# Fitting a nanobody to a TPM domain-containing protein

How can a binder cover oily side chains while satisfying the charges around them? That is the problem at this site on a TPM domain-containing protein from Burkholderiales, where tryptophan, phenylalanine, alanine and valine lie among arginines and aspartates.

Target sequence: MTVALSFGQRLGRALKHWLATASAGRKAFPDTTLAAIERAISDGEQLHRAELRLILEHSLGLREAFQGLSNRERARQLFAQYGVWDTEENCGVLIYINLAEHQVDIVADRHVGRRIPAQQWQAICRTMTQGYASDEYHASTLKAIDALNDLLRLHFPSNGPRPNQLPNQPIVL

Starting nanobody: QLQLVESGGGLVQAGGSMRLSCAASRNVAGFIMGWHRQAPGKQRELVAKIFDKYTKYADSVKGRFTISRDNTKNTVYLQMNSLKVEDTAVYYCAAFDLDEGLEYWGQGTQVTVSS

Backbone model:
């Protein structure tokens, strides 16, 4: 059961997100890291049939942060908005990172989600959030993607060339 | 548990219209909802799906069918216009819980389009 935020907690959360800066986010995830992420996702397409997408968000908007929008609910919104739910085999997987809160959520579509328990996704998310607490953004993210590609290969191994259905380039919001 | 009950099927003449309803036993606002159909001797196929405000349609029904939802009634609709004999099938409502990874299906409702 999620405890509702008080007015003061809502103001504090809004301020936290307002004070989070794009320059801090760009320092954490420079273009070289984003390119490495794109390559790791692209390489994973040769190993498994899932379609990975990564969305990095520096901070929520002030309104959303004040209203108590959860990281999970935001991830679901983006899963819908960026078409991750709309692949031919229902095989989309979203990695959503909120930098202001150092939170990560993985949302998996039907074909993938019914085969892999939530605990395994959560373990991968913890790799990233623990690394982020130590400012290890590049290494922890790539380690998590590697683990995710291995997990997906185990359950959904590639069976030959197929068209890419989702862009591999990370989205930075 | 989630139960899904389809209604609104029946016999309709080609060119006609029909609306299917899928009543959910509890709130499904965060679920991917969809309509599938299975014609005799054929595999079940997606007709339309809806998640949040976003919709997707099979090519064979695009422009003729509209999926919608009313979250206050926990109900998903399929408006079917310009019906063709090829649309004859059992229509199933489906729901997918992204948080739990669980998929639910209704019992189906028959739609028969006569020439």
């Amino acid at each position: 059961m999620t405890v509702a935020l008080s007015f003061g907690q809502r103001l504090g959360r809004a301020l936290k997100h307002w004070l989070a800066t794009a320059s801090a986010g760009r320092k954490a995830f420079p273009d070289t890291t984003l390119a490495a992420i794109e390559r790791a996702i692209s390489d994973g397409e040769q190993l498994h049939r899932a379609e990975l997408r990564l969305i990095l968000e520096h901070s929520l908007g002030l309104r959303e942060a004040f209203q108590g929008l959860s990281n999970r609910e935001r991830a679901r919104q983006l899963f819908a908005q960026y078409g991750v739910w709309d692949t031919e085999e229902n095989c989309g997987v979203l990695i959503y990172i909120n930098l202001a809160e150092h939170q990560v959520d993985i949302v998996a579509d039907r074909h993938v989600g019914r085969r892999i328990p939530a605990q395994q996704w959560q373990a991968i998310c913890r790799t990233m959030t623990q690394g982020y607490a130590s400012d290890e953004y590049h290494a922890s993210t790539l380690k998590a993607i590697d683990a995710l590609n291995d997990l997906l290969r185990l359950h959904f191994p590639s069976n030959g060339p197929r068209p890419n259905q989702l862009p591999n380039q990370p989205i930075v919001l | 548990q989630l139960q899904l009950v389809e209604s609104g099927g029946g016999l309709v003449q080609a060119g006609g219209s029909m609306r299917l309803s899928c009543a959910a036993s509890r709130n499904v606002a965060g679920f991917i909802m969809g309509w599938h159909r299975q014609a005799p001797g054929k595999q079940r196929e997606l007709v339309a799906k809806i998640f949040d405000k976003y919709t997707k349609y099979a090519d064979s029904v695009k422009g003729r069918f509209t999926i919608s939802r009313d979250n206050t009634k926990n109900t998903v609709y399929l408006q079917m216009n310009s019906l063709k004999v090829e649309d004859t099938a059992v229509y199933y409502c489906a729901a997918f819980d992204l948080d739990e990874g669980l998929e639910y299906w209704g019992q189906g409702t028959q739609v028969t389009v006569s020439s």

All structures and outcomes here are computed predictions, untested by experiment. Residues are numbered sequentially along each chain, not by an antibody scheme. Each round makes replacements in the incumbent, the best nanobody so far, in or around its binding loops, CDR1 to CDR3.

1. The nanobody changes tyrosine 54 to phenylalanine in CDR2 and phenylalanine 96 to proline in CDR3. Tyr54 lies against the target's Ala80, Gln81 and Trp85, and Phe96 against its Asp109 and Arg110. The variant is predicted to bind far worse and has no reliable placement. Proline may distort the loop, though the lost hydroxyl could also matter.

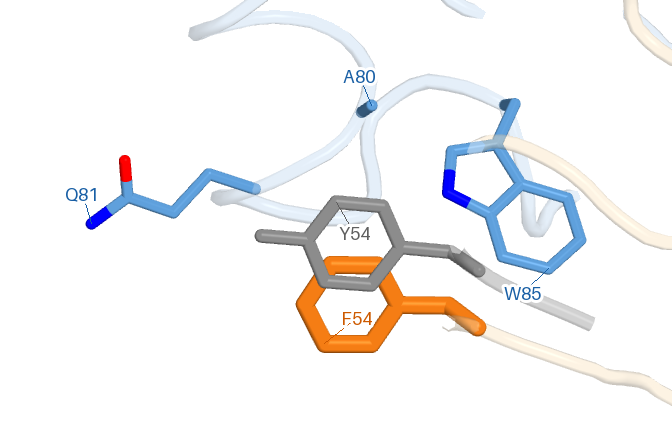
Tyrosine 54 to phenylalanine, with the old side chain gray, the new one orange, and target Ala80, Gln81 and Trp85 blue. Each close-up shows one of several predicted models, with close polar atoms joined by dashes; a bond that most other predictions lack is treated as absent in the text.

2. CDR2 takes isoleucine 50 to glutamine, phenylalanine 51 to tryptophan and lysine 56 to alanine. Ile50 grazes target Trp85, Phe51 covers target Arg76, Phe79, Ala80 and Trp85, and Lys56 forms a salt bridge with target Asp86. The modelled interface deteriorates sharply. No dependable pose emerges, perhaps because a bulkier ring arrives as a charge pair disappears.

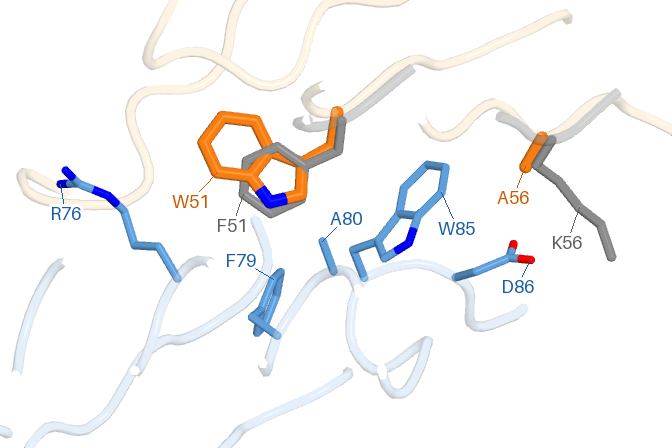
Phenylalanine 51 to tryptophan and lysine 56 to alanine, beside target Phe79, Trp85 and Asp86.

3. This round pairs phenylalanine 51 to glycine with leucine 98 to isoleucine. Phe51 sits on the target's hydrophobic patch, and Leu98, in CDR3, meets target Phe79 and Val107. The pair comes out far behind in the prediction. Its contacts are uncertain, but glycine would leave no side chain to cover the patch.

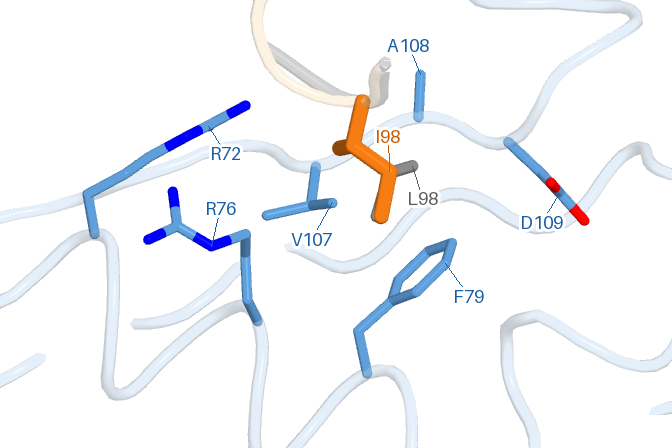
Leucine 98 to isoleucine, overlaid on the incumbent's pose near target Phe79 and Val107.

4. The replacements are isoleucine 32 to aspartate, where CDR1 touches target Trp85, and leucine 98 to arginine, against target Phe79 and Val107. They are predicted to be very damaging. The nanobody finds no convincing position, plausibly because charges are costly to bury against nonpolar surfaces.

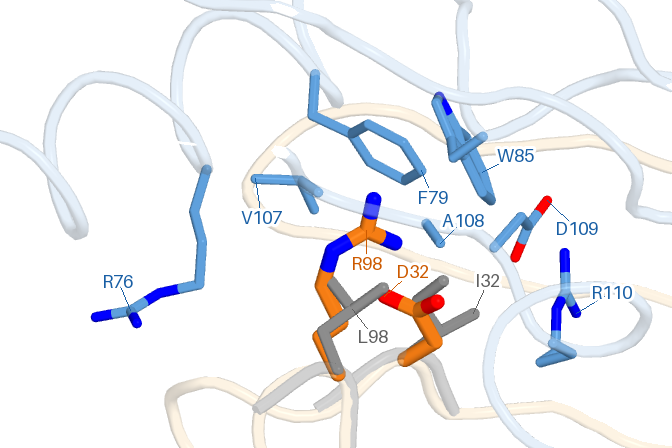
Leucine 98 to arginine and isoleucine 32 to aspartate, overlaid on the incumbent's pose near target Phe79, Trp85 and Val107.

5. Next come isoleucine 32 to leucine, phenylalanine 96 to methionine and glutamate 103 to aspartate. Ile32 contacts target Trp85, Phe96 contacts target Asp109 and Arg110, and Glu103 in CDR3 pairs with target Arg114. The variant is inferior by the score. Its pose is uncertain, suggesting that shape and reach matter even when chemical character is kept.

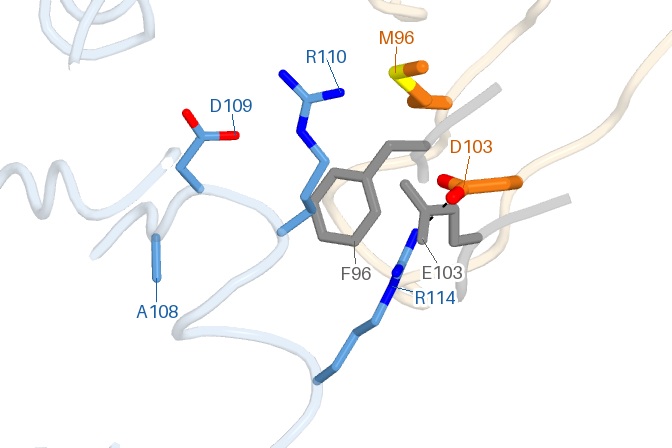
Phenylalanine 96 to methionine and glutamate 103 to aspartate, with target Asp109, Arg110 and Arg114.

6. Isoleucine 32 to glutamate accompanies phenylalanine 96 to tyrosine, at the same contacts with target Trp85, Asp109 and Arg110. The combination is predicted to be tolerated, ranking about level, so the starting design remains the incumbent. Tyr96 keeps the packing and hydrogen-bonds to the target backbone at Ala108, Asp109 and Arg110. Glu32 still touches Trp85 and pairs with Arg110, but sits near the negative Asp109, while binder Lys49 loses its salt bridge to target Asp86. Gains and costs may cancel.

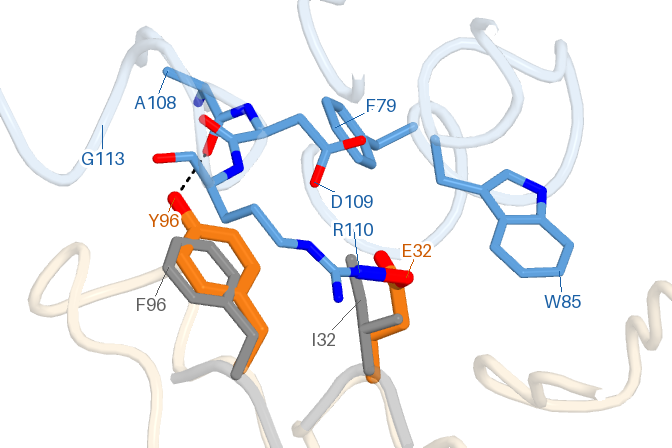
Phenylalanine 96 to tyrosine and isoleucine 32 to glutamate, with target Trp85, Ala108, Asp109 and Arg110.

7. This round combines aspartate 52 to leucine with phenylalanine 96 to asparagine. Asp52, in CDR2, only brushes target Ala80, while Phe96 rests on target Asp109 and Arg110. The variant is predicted to bind better and becomes the incumbent. Leu52 settles against target Gln77 and Ala80, and Asn96 retains Arg110. Binder Lys56 adds contact with target Trp85, and binder Leu98 trades target Val107 for Asp109. Leucine's added packing may explain the gain, though neither replacement is tested alone.

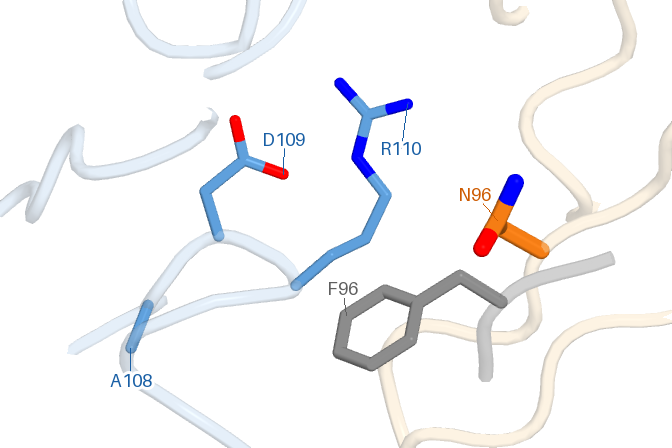
Phenylalanine 96 to asparagine, beside target Ala108, Asp109 and Arg110.

8. The replacements are isoleucine 32 to valine, lysine 49 to arginine and phenylalanine 51 to glycine. All the old side chains touch target Trp85, and Lys49 in CDR2 also pairs with target Asp86. The result is far inferior by the score, with no trustworthy pose. As in round 3, stripping nonpolar surface from the interface is a possible cause.

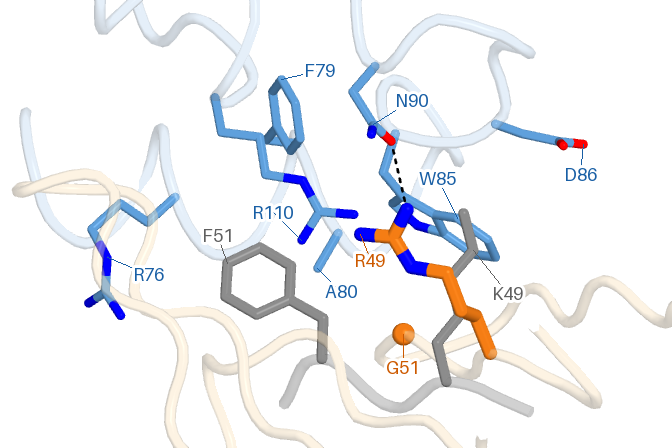
Lysine 49 to arginine and phenylalanine 51 to glycine, with target Phe79, Trp85 and Asp86.

9. Lysine 56 to tyrosine comes with asparagine 96 to lysine. Lys56 touches target Trp85 and pairs with Asp86, while Asn96 meets target Arg110. The modelled interface deteriorates greatly, leaving the placement unresolved. One replacement removes a salt bridge and the other may put a positive charge beside arginine, so both could contribute.

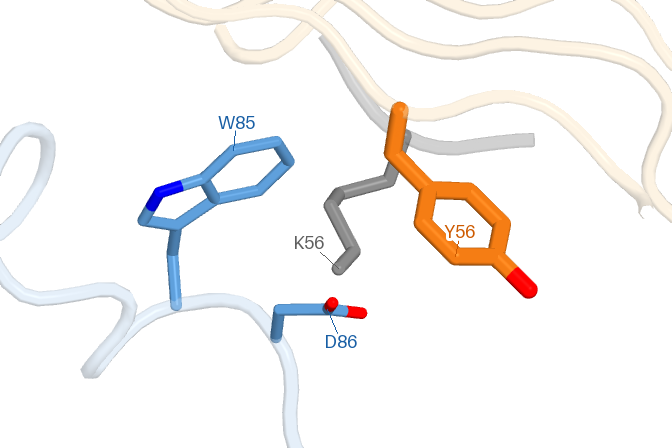
Lysine 56 to tyrosine, beside target Trp85 and Asp86.

10. CDR2 takes lysine 49 to methionine, phenylalanine 51 to leucine and threonine 55 to isoleucine. Lys49 pairs with target Asp86 but lies near the positive Arg110; Phe51 covers target Phe79, Ala80 and Trp85; Thr55 grazes that tryptophan. The variant comes out far ahead in the prediction, and all three replacements carry forward. Met49 rests on target Trp85 and Arg110, Leu51 keeps the ring's partners, and Ile55 stays peripheral. Binder Leu98 regains target Val107 and binder Glu103 pairs with target Arg114, although the Leu52–Ala80 and Lys56–Trp85 contacts from round 7 lapse. A better fit for leucine or relief of repulsion could be responsible.

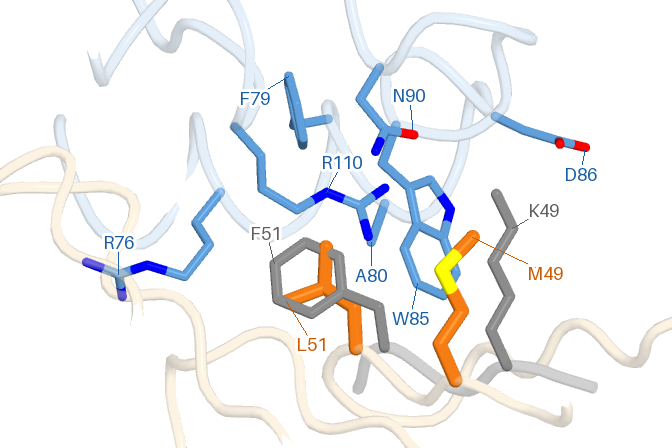
Phenylalanine 51 to leucine and lysine 49 to methionine, with target Phe79, Trp85, Asp86 and Arg110.

11. Next come isoleucine 32 to glutamate, tyrosine 54 to histidine and aspartate 99 to glutamate. Ile32 touches target Trp85 and Arg110, Tyr54 spans target Ala80, Gln81 and Trp85, and Asp99 in CDR3 pairs with target Arg72 and Arg76. This nanobody is predicted to bind much worse. It moves to another surface, with Glu32 at target Trp18 and Leu62, His54 at Leu15, Trp18 and Leu19, and Glu99 at Phe7 and Arg10. The move suggests that the original site no longer suits it.

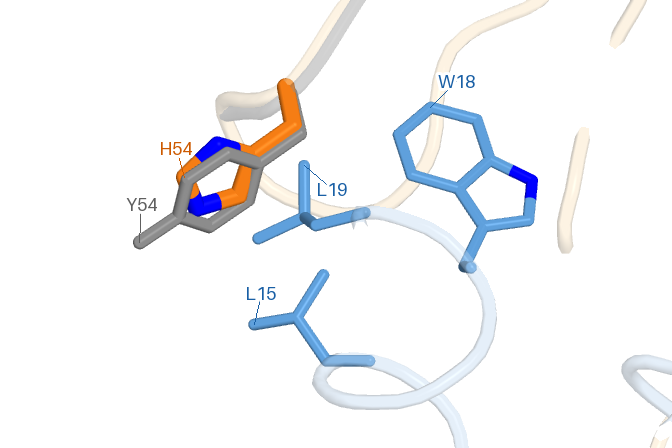
Tyrosine 54 to histidine, with the incumbent overlaid on the variant's pose near target Leu15, Trp18 and Leu19.

12. Glycine 30 to histidine joins tyrosine 54 to valine. Gly30, in CDR1, scarcely reaches target Arg76, whereas Tyr54 lies across target Ala80, Gln81 and Trp85. Together they are predicted to be strongly damaging. His30 now leans on Arg76, but Val54 misses Gln81. Valine may be too short, or the loop may need glycine's flexibility.

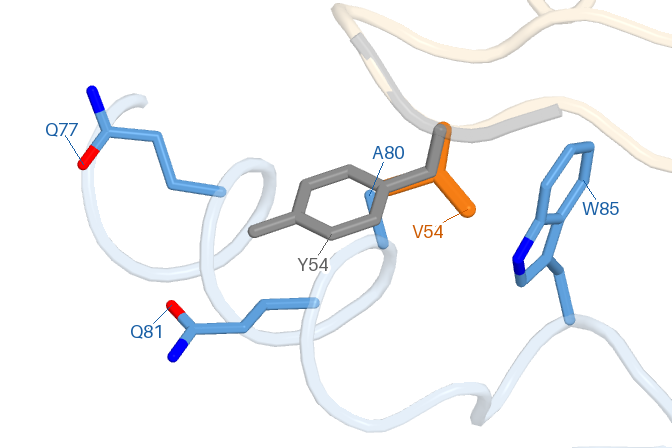
Tyrosine 54 to valine, beside target Ala80, Gln81 and Trp85.

13. The round tests isoleucine 55 to methionine and leucine 98 to glutamate. Ile55 skims target Trp85, and Leu98 contacts target Phe79, Val107 and Asp109. The variant falls far behind in the prediction and lacks a credible pose. Like arginine in round 4, glutamate probably suits this largely nonpolar spot poorly.

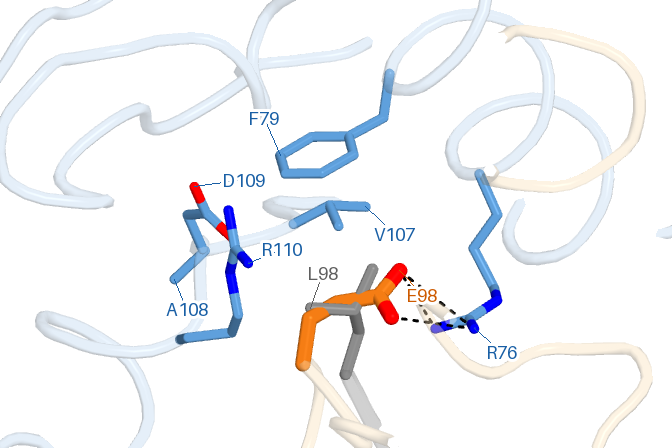
Leucine 98 to glutamate, among target Phe79, Val107 and Asp109.

14. Methionine 49 to lysine and asparagine 96 to phenylalanine restore starting residues. Met49 touches target Trp85, and both outgoing residues touch target Arg110. The modelled interface improves, making this the incumbent. Lys49 hydrogen-bonds to the Trp85 backbone and pairs with target Asp86, despite nearby Arg110. Phe96 covers target Asp109, Arg110 and Gly113. Binder Lys56 regains Trp85, and binder Leu98 exchanges Asp109 for target Arg76. The added bonds and packing seem to outweigh the repulsion, suggesting that the earlier gains owe more to the replacements at 51, 52 and 55 as a group.

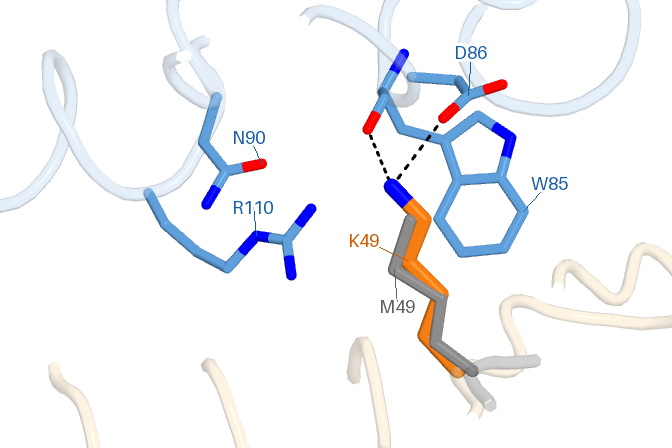
Methionine 49 to lysine, with target Trp85, Asp86 and Arg110.

15. Tyrosine 54 to leucine accompanies glutamate 103 to aspartate. Tyr54 contacts target Ala80, Gln81 and Trp85, and Glu103 pairs with target Arg114. The variant is predicted to bind worse. Asp103 preserves the salt bridge, but Leu54, like valine, loses Gln81, which hints that tyrosine's reach is useful.

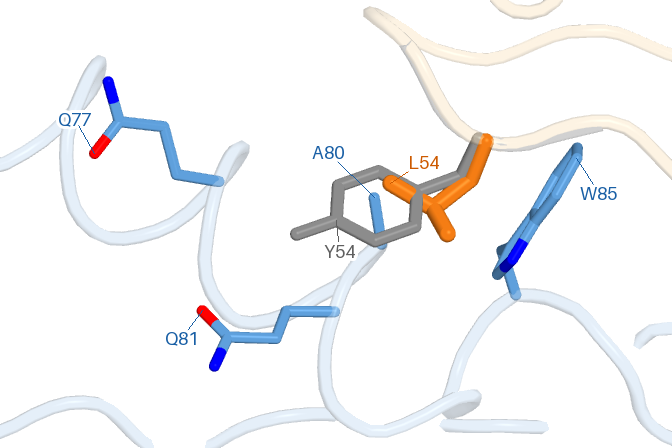
Tyrosine 54 to leucine, beside target Ala80, Gln81 and Trp85.

16. The replacements are isoleucine 55 to valine, at the edge of target Trp85, and glycine 101 to glutamine, where CDR3 brushes target Gly113 and Arg114. This design is inferior by the score. Gln101 rests on Gly113 while binder Phe96 loses that contact, so glutamine may compete with the ring for space.

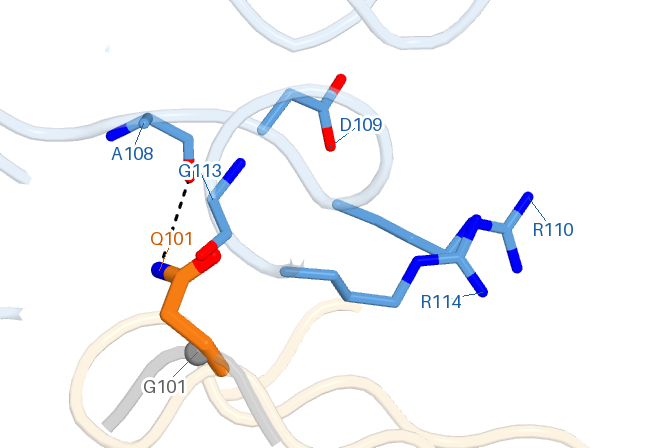
Glycine 101 to glutamine, near target Arg110, Gly113 and Arg114.

17. CDR2 takes tyrosine 54 to glutamate and lysine 56 to phenylalanine. Both old residues touch target Trp85, with Tyr54 also reaching Ala80 and Gln81, and Lys56 pairing with Asp86. The pair is predicted to be severely damaging. Neither new residue holds a consistent target contact, plausibly because the ring at 54 and the positive charge at 56 vanish together.

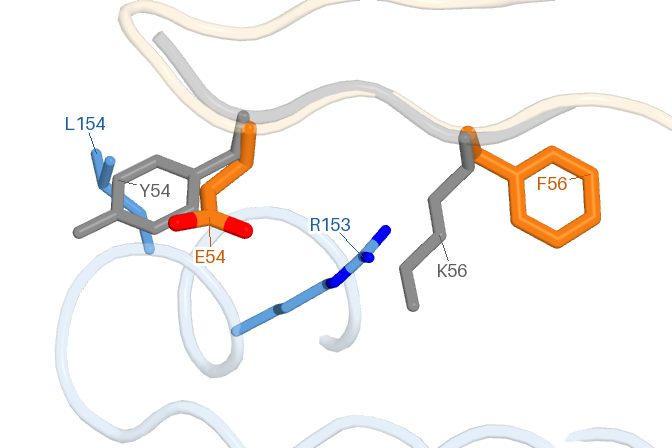
Tyrosine 54 to glutamate and lysine 56 to phenylalanine, with the incumbent overlaid on the variant's pose near target Arg153 and Leu154.

The best design of the series comes from round 14. It carries phenylalanine 51 to leucine, aspartate 52 to leucine and threonine 55 to isoleucine. It is predicted to bind far better than the start, with a confidently modelled interface.

Final nanobody: QLQLVESGGGLVQAGGSMRLSCAASRNVAGFIMGWHRQAPGKQRELVAKILLKYIKYADSVKGRFTISRDNTKNTVYLQMNSLKVEDTAVYYCAAFDLDEGLEYWGQGTQVTVSS

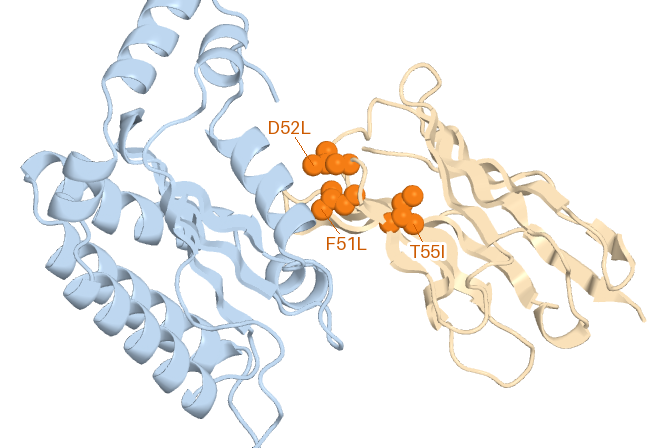
The final complex, with the target pale blue, the binder pale orange and side chains that differ from the start as orange spheres.

The predictions favor nonpolar cover for the target's Phe79, Ala80, Trp85 and Val107, supplied by binder Ile32, Leu51, Tyr54 and Leu98. Binder Leu52 extends that cover to target Gln77, and an aromatic ring at 96 suits the stretch around target Arg110. Binder Ile55 belongs to the favored combination, though its slight contact explains little.

Around this core, the predictions favor matched charges: binder Lys49 and Lys56 for target Asp86, binder Asp99 for target Arg72 and Arg76, and binder Glu103 for target Arg114. They disfavor variants with either charge at 98, glycine at 51, proline or lysine at 96, or the loss of Tyr54, Lys56 or the glycines at 30 and 101. Because every round combines replacements, these preferences are inferred from patterns rather than isolated effects.